Target, ribosomal RNA small subunit methyltransferase E from a Porticoccaceae bacterium: MRVPRIFVSIDIKKDDCINLEEAESHYVTAVLRLKIKNEVILFNGTDYEYHGYIEEIQKKSVFISIKKQIKKNTDSPIKTRLLIAISRSNRFDMIIQKATELGISSITPIETDYSDIKIKKINLSHKLNHWQKIMINACQQSGRNGLPTIKQIQSFSDAITSNSSGKKIILTPGCNKTLESIDSVGKEITIVSGPEGGFSEREITIAKETGFDAISLGPRILRTETAPLAALSIIQSKWGDLT

Starting design, a 94-residue minibinder: MKIYKKLAKYIVGFFEYVEDEFDENDDIEEFIQSMQNYLNIEIGFDYDSELLNLVKDILEKIARSQYKVGIEYQKTGKVDFEKIAKDLKEKLEN

The two are predicted to dock like this:
Amino acid sequence: MRVPRIFVSIDIKKDDCINLEEAESHYVTAVLRLKIKNEVILFNGTDYEYHGYIEEIQKKSVFISIKKQIKKNTDSPIKTRLLIAISRSNRFDMIIQKATELGISSITPIETDYSDIKIKKINLSHKLNHWQKIMINACQQSGRNGLPTIKQIQSFSDAITSNSSGKKIILTPGCNKTLESIDSVGKEITIVSGPEGGFSEREITIAKETGFDAISLGPRILRTETAPLAALSIIQSKWGDLT
Amino acid sequence: MKIYKKLAKYIVGFFEYVEDEFDENDDIEEFIQSMQNYLNIEIGFDYDSELLNLVKDILEKIARSQYKVGIEYQKTGKVDFEKIAKDLKEKLEN
Repeated sequence: MRVPRIFVSIDIKKDDCINLEEAESHYVTAVLRLKIKNEVILFNGTDYEYHGYIEEIQKKSVFISIKKQIKKNTDSPIKTRLLIAISRSNRFDMIIQKATELGISSITPIETDYSDIKIKKINLSHKLNHWQKIMINACQQSGRNGLPTIKQIQSFSDAITSNSSGKKIILTPGCNKTLESIDSVGKEITIVSGPEGGFSEREITIAKETGFDAISLGPRILRTETAPLAALSIIQSKWGDLT
Repeated sequence: MKIYKKLAKYIVGFFEYVEDEFDENDDIEEFIQSMQNYLNIEIGFDYDSELLNLVKDILEKIARSQYKVGIEYQKTGKVDFEKIAKDLKEKLEN
């Protein structure tokens, strides 16, 4: 059985006795059903993880005795930014979950000309909070210590013209250029992936004028959730940590 | 009843989360899967252990029972929180 991994938003020092907040304490005892002396790993979104064991269980508190601070960088050597068109919740949630497992650095939801889904302004913080929980859960399950970032929703135009360094690609079927034709990406790459209906000619033109290379992924049309994950996998294989 | 009111709160949260993604013509199984995924994430993070134990083996039944309620919320923007809790109690205890 694997030692459970628990995200905490606090700083941890070696030899600390950590009083978990009520939320984490109940997760440990009620969901994970852990007992005194059971091992846990805490991580807080840094290059470190902290190995310890349950020291004490109270009604609303669990105390963790930290025994080891281990530097374990689980981040890919290449920084990857995904600009992804908003889609139906099942597909979008899966993209966030799986991109996190594949080492994505940040995800920015974007509104595009052909998007079928438009998020109501009143529900925006609810969406962002849920997406962040998906990312944290994926880190807990995959052994990833560094927490990726979910960015505020942006229009396509704002997201594309934002100042970013490194290689820039926009995924679109039916073009001649592929990821294989890219010699190097430096330390960073930005990937733009569209809705089921693809990008409009206006959007492709703006992306190209802003320095994005239009890239196709093979001879078949990939679904909205497949394309960004396939691209990320190839990128991590060529320049990252899926070797 | 208290635990069913907690559950109704999460279910209303799901209705807000999916907004108008579903209608009567959609596959109910897609709705069920979507609600199950949402509830697993949200309830797990809120450490509601009593509720997690309640819903662990019956999550599909809960999601299926709420499909029509979700469609009505999409059309009106309104829910009867107390009625949801009452209906959940009756459905899950019978």

All structures and binding effects below came from computation, and experiments could show something different.

The site centred on a helical stretch of the target bearing H126, H130, K133, I136 and N137. The binder's second helix lay against it through Y38, I41, E42 and F45. From the first helix, binder Y17 packed among target S89, D93, H126, K127 and H130 and hydrogen-bonded to D93 and W131. On one flank, the acidic binder residues E21, D26 and E30 met R88 in a target loop. On the other, binder Y47, S49 and L52 rested on a helical patch made of target A23, H26, Y27, A30 and V31.

## Candidate 1: E21->Y, I41->Y

Together, E21->Y and I41->Y were predicted to weaken binding. Binder Y21 kept the backbone hydrogen bond to target R88 and reached I117, but gave up the glutamate's hydrogen bonds to S89 and its salt bridge with K127. Binder Y41 still met target H130 and N137, exchanging K133 for I134. Either the lost polar bonds or the added bulk on the helix could have been responsible. The starting sequence remained the working design.

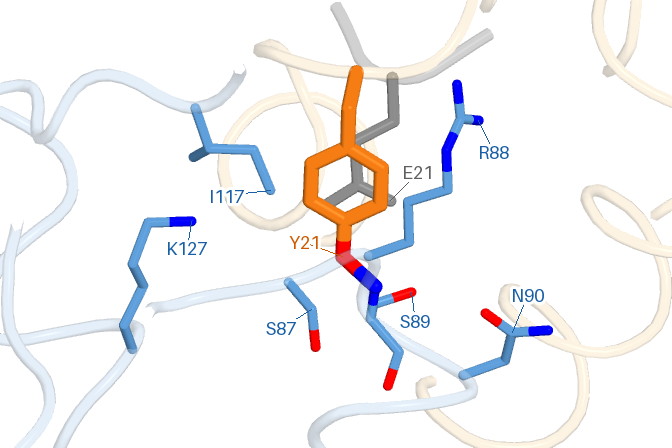
E21->Y near target R88, S89, I117 and K127, with the old side chain gray, the new one orange and target residues blue. Only one of the repeated predictions is pictured each time, with dashes for its possible hydrogen bonds; the description keeps to bonds found in a majority of the models.

## Candidate 2: E16->A, E30->D

The pair E16->A and E30->D was disfavored by the calculation and set aside. Alanine preserved the hydrogen bond to target N123, which came from the binder's backbone. Binder D30, one methylene shorter than glutamate, no longer formed a salt bridge with target R88, and the bridge from binder E21 to target K127 also disappeared. Poorer charge pairing was a plausible cause, though neither mutation was tested alone.

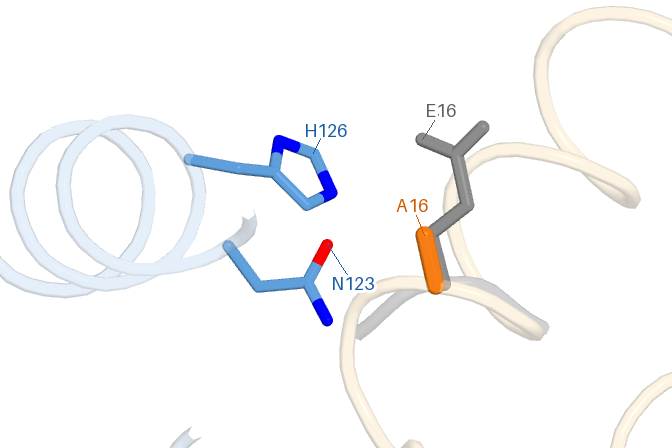
E16->A beside target N123 and H126.

## Candidate 3: Y38->Q, F45->E

With Y38->Q and F45->E, predicted affinity fell sharply, and both were dropped. The candidate could not be placed reliably on the target, so its contacts were unknown. Previously, binder Y38 had hydrogen-bonded to target H126 and leaned on H130, while binder F45 had covered target K133, I136 and N137. Replacing both rings with flexible polar chains probably removed much of the helix's packing surface.

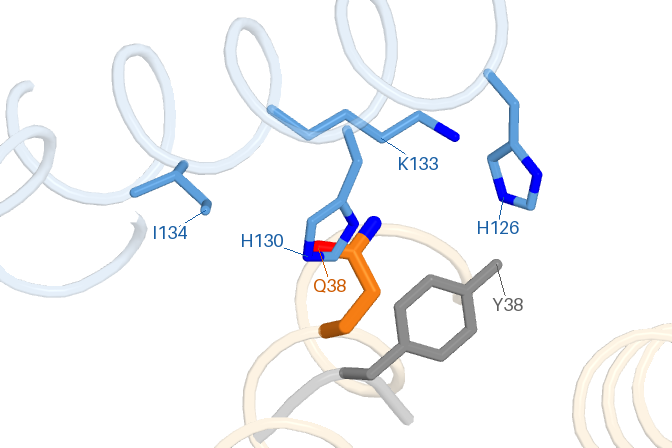
Y38->Q, laid onto the earlier design's pose, with target H126, H130, K133 and I134.

## Candidate 4: E21->D

The single mutation E21->D gave a predicted gain and entered the working design. Aspartate kept this loop position's backbone hydrogen bond and packing with target R88, as well as its hydrogen bonds to S89, but lost the salt bridge with K127. Farther away, binder S49 gained a hydrogen bond to target H26, and binder L52 left target V31. The shorter, less flexible acid may have held the target's S89 at a lower cost in mobility, and the salt bridge appeared dispensable.

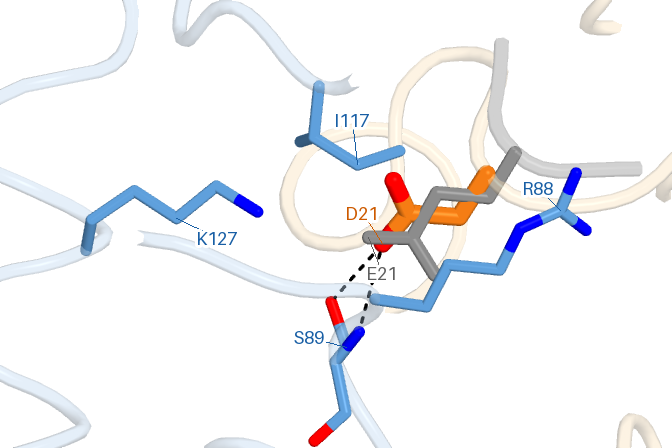
E21->D with target R88, S89, I117 and K127.

## Candidate 5: E19->K, Y47->G

E19->K combined with Y47->G was predicted to strengthen binding, and both joined D21 in the working design. Binder E19 had hydrogen-bonded to target K120 and N123, whereas lysine found no lasting partner. Removing the ring of binder Y47 ended its packing against target A23, E24 and Y27, but the glycine backbone hydrogen-bonded to H26. Binder L52 returned to target V31, while binder K56 came close to the like-charged target R33. Glycine may have let the loop settle more comfortably, although its contribution could not be separated from the charge reversal.

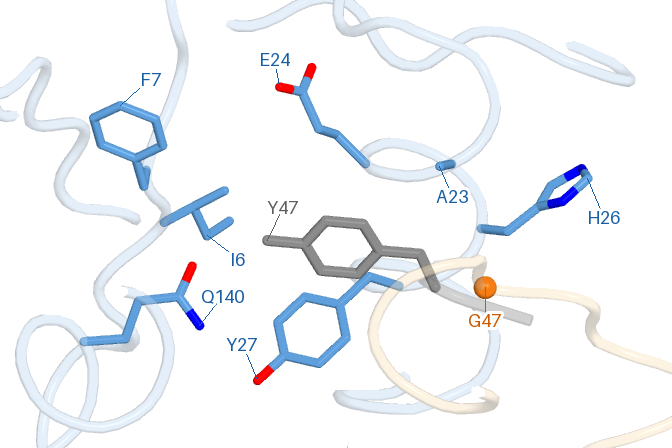
Y47->G near target A23, E24, H26 and Y27.

## Candidate 6: E16->Q, F45->L

The predicted effect of E16->Q with F45->L was negative, so neither was kept. Binder position 16 only grazed the target in either form. Leucine met target K133 and I136 as phenylalanine had, though perhaps with less surface. Binder Y17 also lost its packing against target H126, and a new salt bridge from binder D46 to target K133 evidently did not compensate.

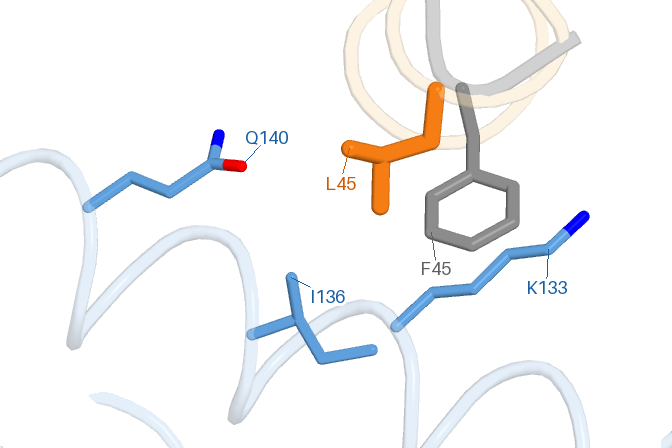
F45->L beside target K133, I136 and Q140.

## Candidate 7: S49->A

S49->A left predicted affinity about the same, and the working design retained serine. This residue in the binder's third helix had only brushed target A30, and alanine made no persistent contact. The hydroxyl seemed to contribute little in this background.

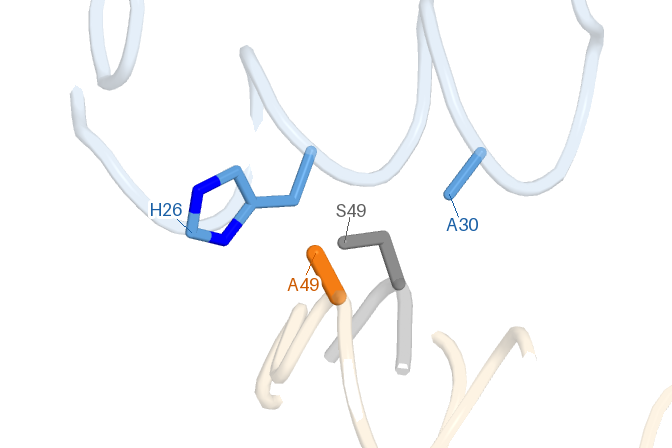
S49->A near target H26 and A30.

## Candidate 8: D26->E, Y38->K

Introducing D26->E and Y38->K produced a large predicted loss, and the pair was discarded. No trustworthy arrangement of the complex emerged. Glutamate preserved the charge with which binder D26 had paired with target R88. Lysine was the more drastic change, replacing the ring against target H130 with a positive charge near a lysine-bearing helix. As in candidate 3, suspicion fell on the loss of binder Y38, but neither candidate isolated it.

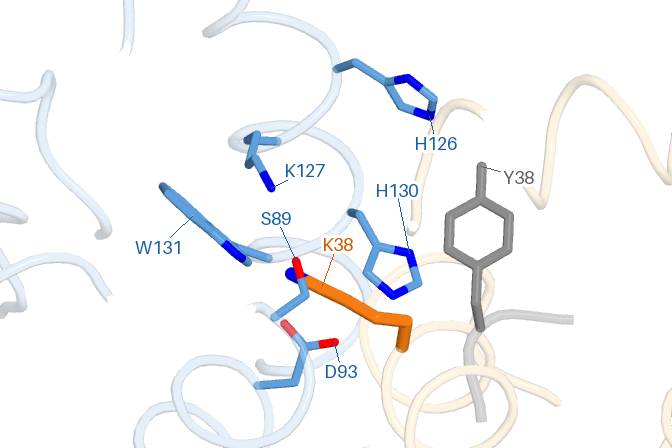
Y38->K, laid onto the earlier design's pose, with target H126, K127, H130 and W131.

## Candidate 9: F22->Y, K86->E

F22->Y plus K86->E was strongly disfavored by the calculation and went no further. Binder F22 had made no stable contact, and tyrosine only skimmed target R88 and N90. Position 86, in the binder's fifth helix, stayed out of the interface. The hydrogen bond from binder G47 to target H26 vanished, but the contacts did not explain so large a change.

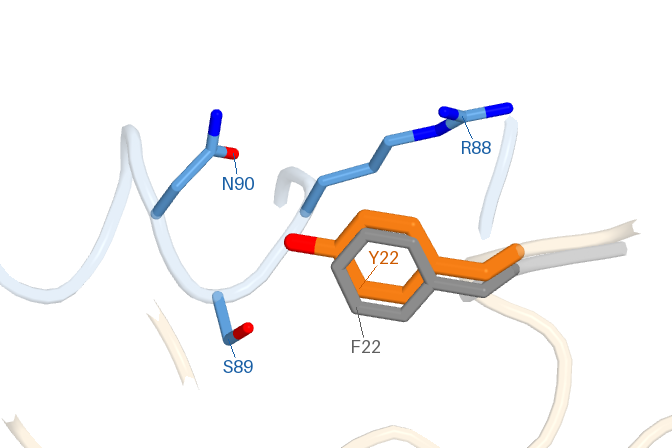
F22->Y beside target R88, S89 and N90.

## Candidate 10: E42->D

Predicted affinity fell steeply with E42->D, so glutamate stayed. Aspartate still hydrogen-bonded to target H130 and formed a salt bridge with K133, but no longer packed against either. Binder D46 even added a salt bridge to target K133. The glutamate's extra methylene therefore seemed to supply packing that charge alone could not replace, in contrast to binder position 21, where the same shortening had been favored.

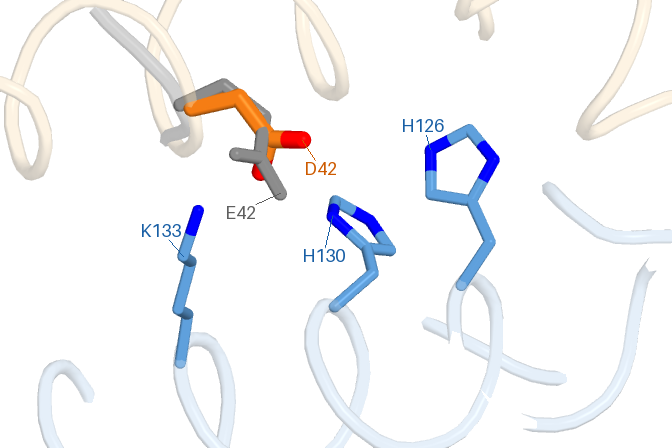
E42->D with target H126, H130 and K133.

## Candidate 11: D26->S

D26->S was roughly neutral in the calculation and was not adopted. Serine gave up the salt bridge with target R88, and binder G47 lost its hydrogen bond to target H26. Neither interaction appeared essential, perhaps because water can satisfy such polar groups nearly as well. This also made the G47 bond an unlikely sole explanation for candidate 9.

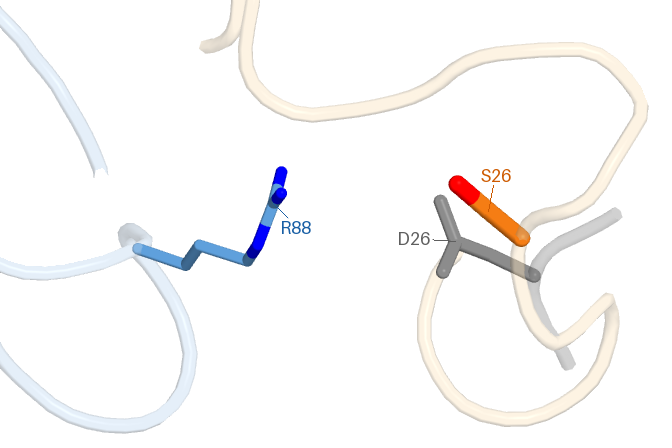
D26->S next to target R88.

## Candidate 12: I41->A

I41->A was predicted to weaken binding greatly, and isoleucine was retained. Its branched side chain had nestled against target H130, K133 and N137, whereas alanine scarcely reached H130. Binder D21 also lost its packing with target R88 and its hydrogen bonds to S89. New hydrogen bonds from binder S34 and S49 to target N90 and A30, respectively, did not rescue the candidate. The isoleucine probably helped to seat the wider interface.

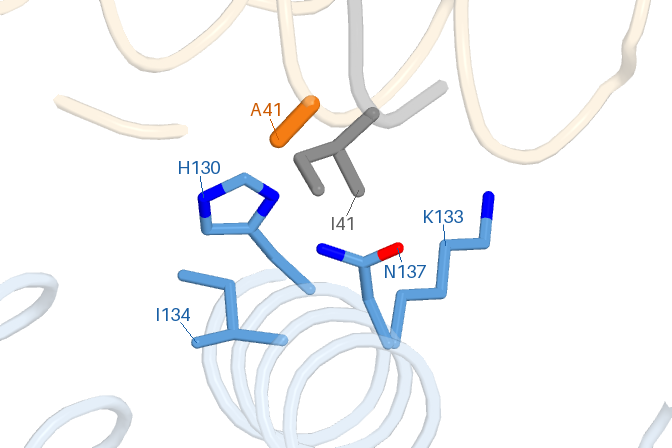
I41->A among target H130, K133, I134 and N137.

## Candidate 13: F45->L

On its own, F45->L caused a large predicted loss and was rejected. Leucine touched target K133 but no longer I136, and the salt bridge from binder D46 to target K133 reappeared. Candidate 6 had also been disfavored, with the I136 contact intact, suggesting that the broad aromatic face mattered beyond simple reach. The contacts did not show why that double mutant had fared less badly.

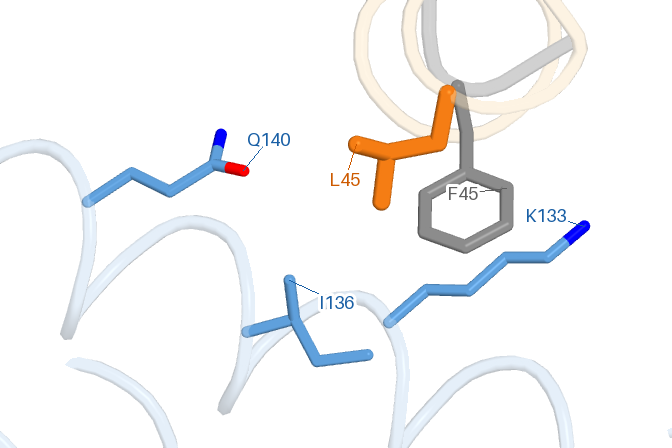
F45->L with target K133, I136 and Q140.

## Candidate 14: G13->S, S34->I

For G13->S with S34->I, the predicted effect was strongly negative, leaving the working design unchanged. Both positions had been only lightly in contact. Now binder S13 hydrogen-bonded to target H126, and binder I34 pressed against target S89 and N90. These added contacts did not account for the loss, though crowding, or covering polar groups with a hydrophobic side chain, was possible.

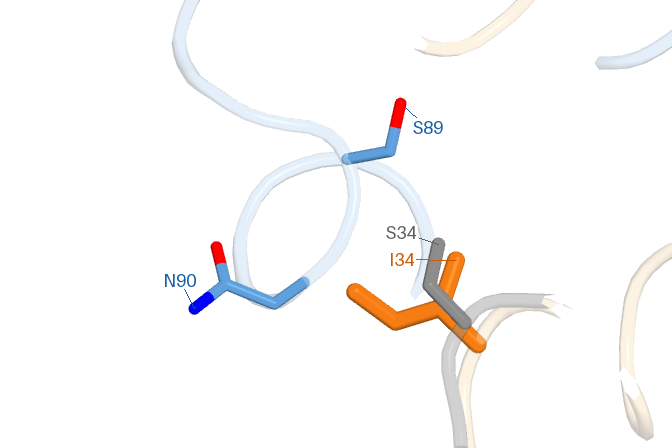
S34->I beside target S89 and N90.

## Candidate 15: D21->A, D46->Y

D21->A and D46->Y together lowered predicted affinity and were not carried forward. Alanine lost the hydrogen bonds to target R88 and S89, keeping only a glancing contact with R88. Binder Y46 packed against target A23 and K133, which aspartate had hardly reached, while binder Y17 lost its packing with target H126. The missing loop hydrogen bonds were a likely cause, consistent with candidate 1, although each case included a second mutation.

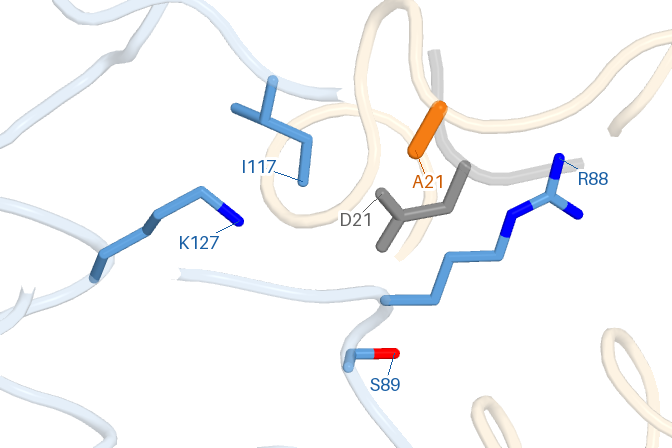
D21->A near target R88, S89, I117 and K127.

## Candidate 16: L52->F

L52->F made no appreciable difference to predicted binding, so leucine remained. It had rested on target A30 and V31, whereas phenylalanine met only V31. Binder D46 again paired with target K133. This small hydrophobic patch seemed to accept either side chain without rewarding the extra bulk.

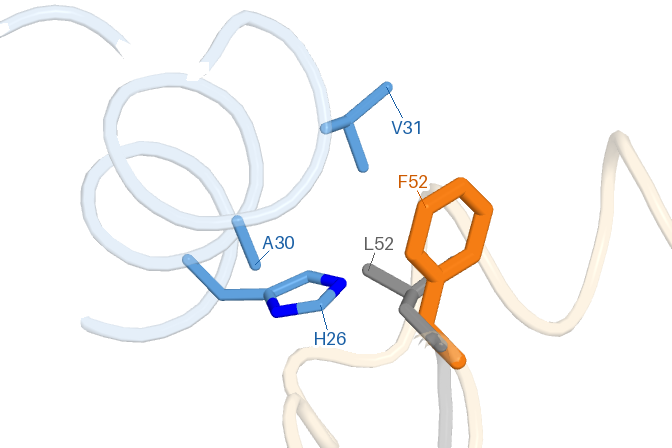
L52->F with target H26, A30 and V31.

## Final design

The best design was candidate 5, carrying E19->K, E21->D and Y47->G, with a large predicted gain over the start and a confidently modelled interface.

Final sequence: MKIYKKLAKYIVGFFEYVKDDFDENDDIEEFIQSMQNYLNIEIGFDGDSELLNLVKDILEKIARSQYKVGIEYQKTGKVDFEKIAKDLKEKLEN

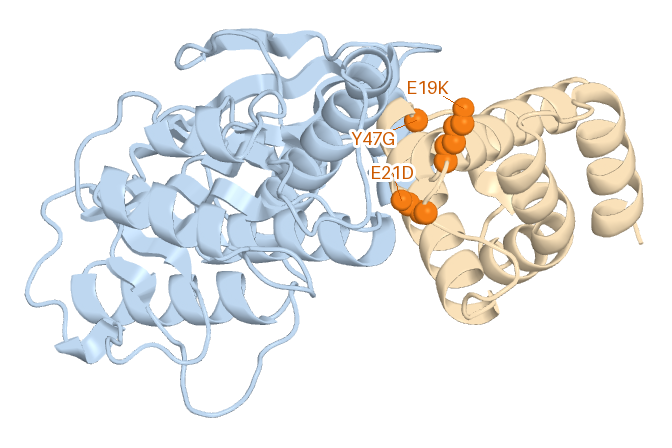
The whole final complex, with the target pale blue, the binder pale orange and side chains that differ from the start as orange spheres.

The predictions favored close packing of the binder's second helix against the target helix running through H126 to N137. The clearest preferences were a branched hydrophobe at binder position 41, an aromatic ring at 45 and a full-length glutamate at 42, since shrinking any one was costly. Tyrosine at 38 also seemed important, on the evidence of paired mutations only. Binder Y17 made extensive packing and hydrogen bonds but was never varied.

Beside target R88 and S89, the calculation favored a short, hydrogen-bonding acid at binder position 21. Lysine at 19 and glycine at 47 were favored as a pair, while positions 26, 49 and 52 tolerated serine, alanine and phenylalanine, respectively. The predictions argued against trimming the central side chains, replacing the helix's aromatic rings with polar or charged groups, giving up the hydrogen bonds at 21, or enlarging positions 13 and 34 together.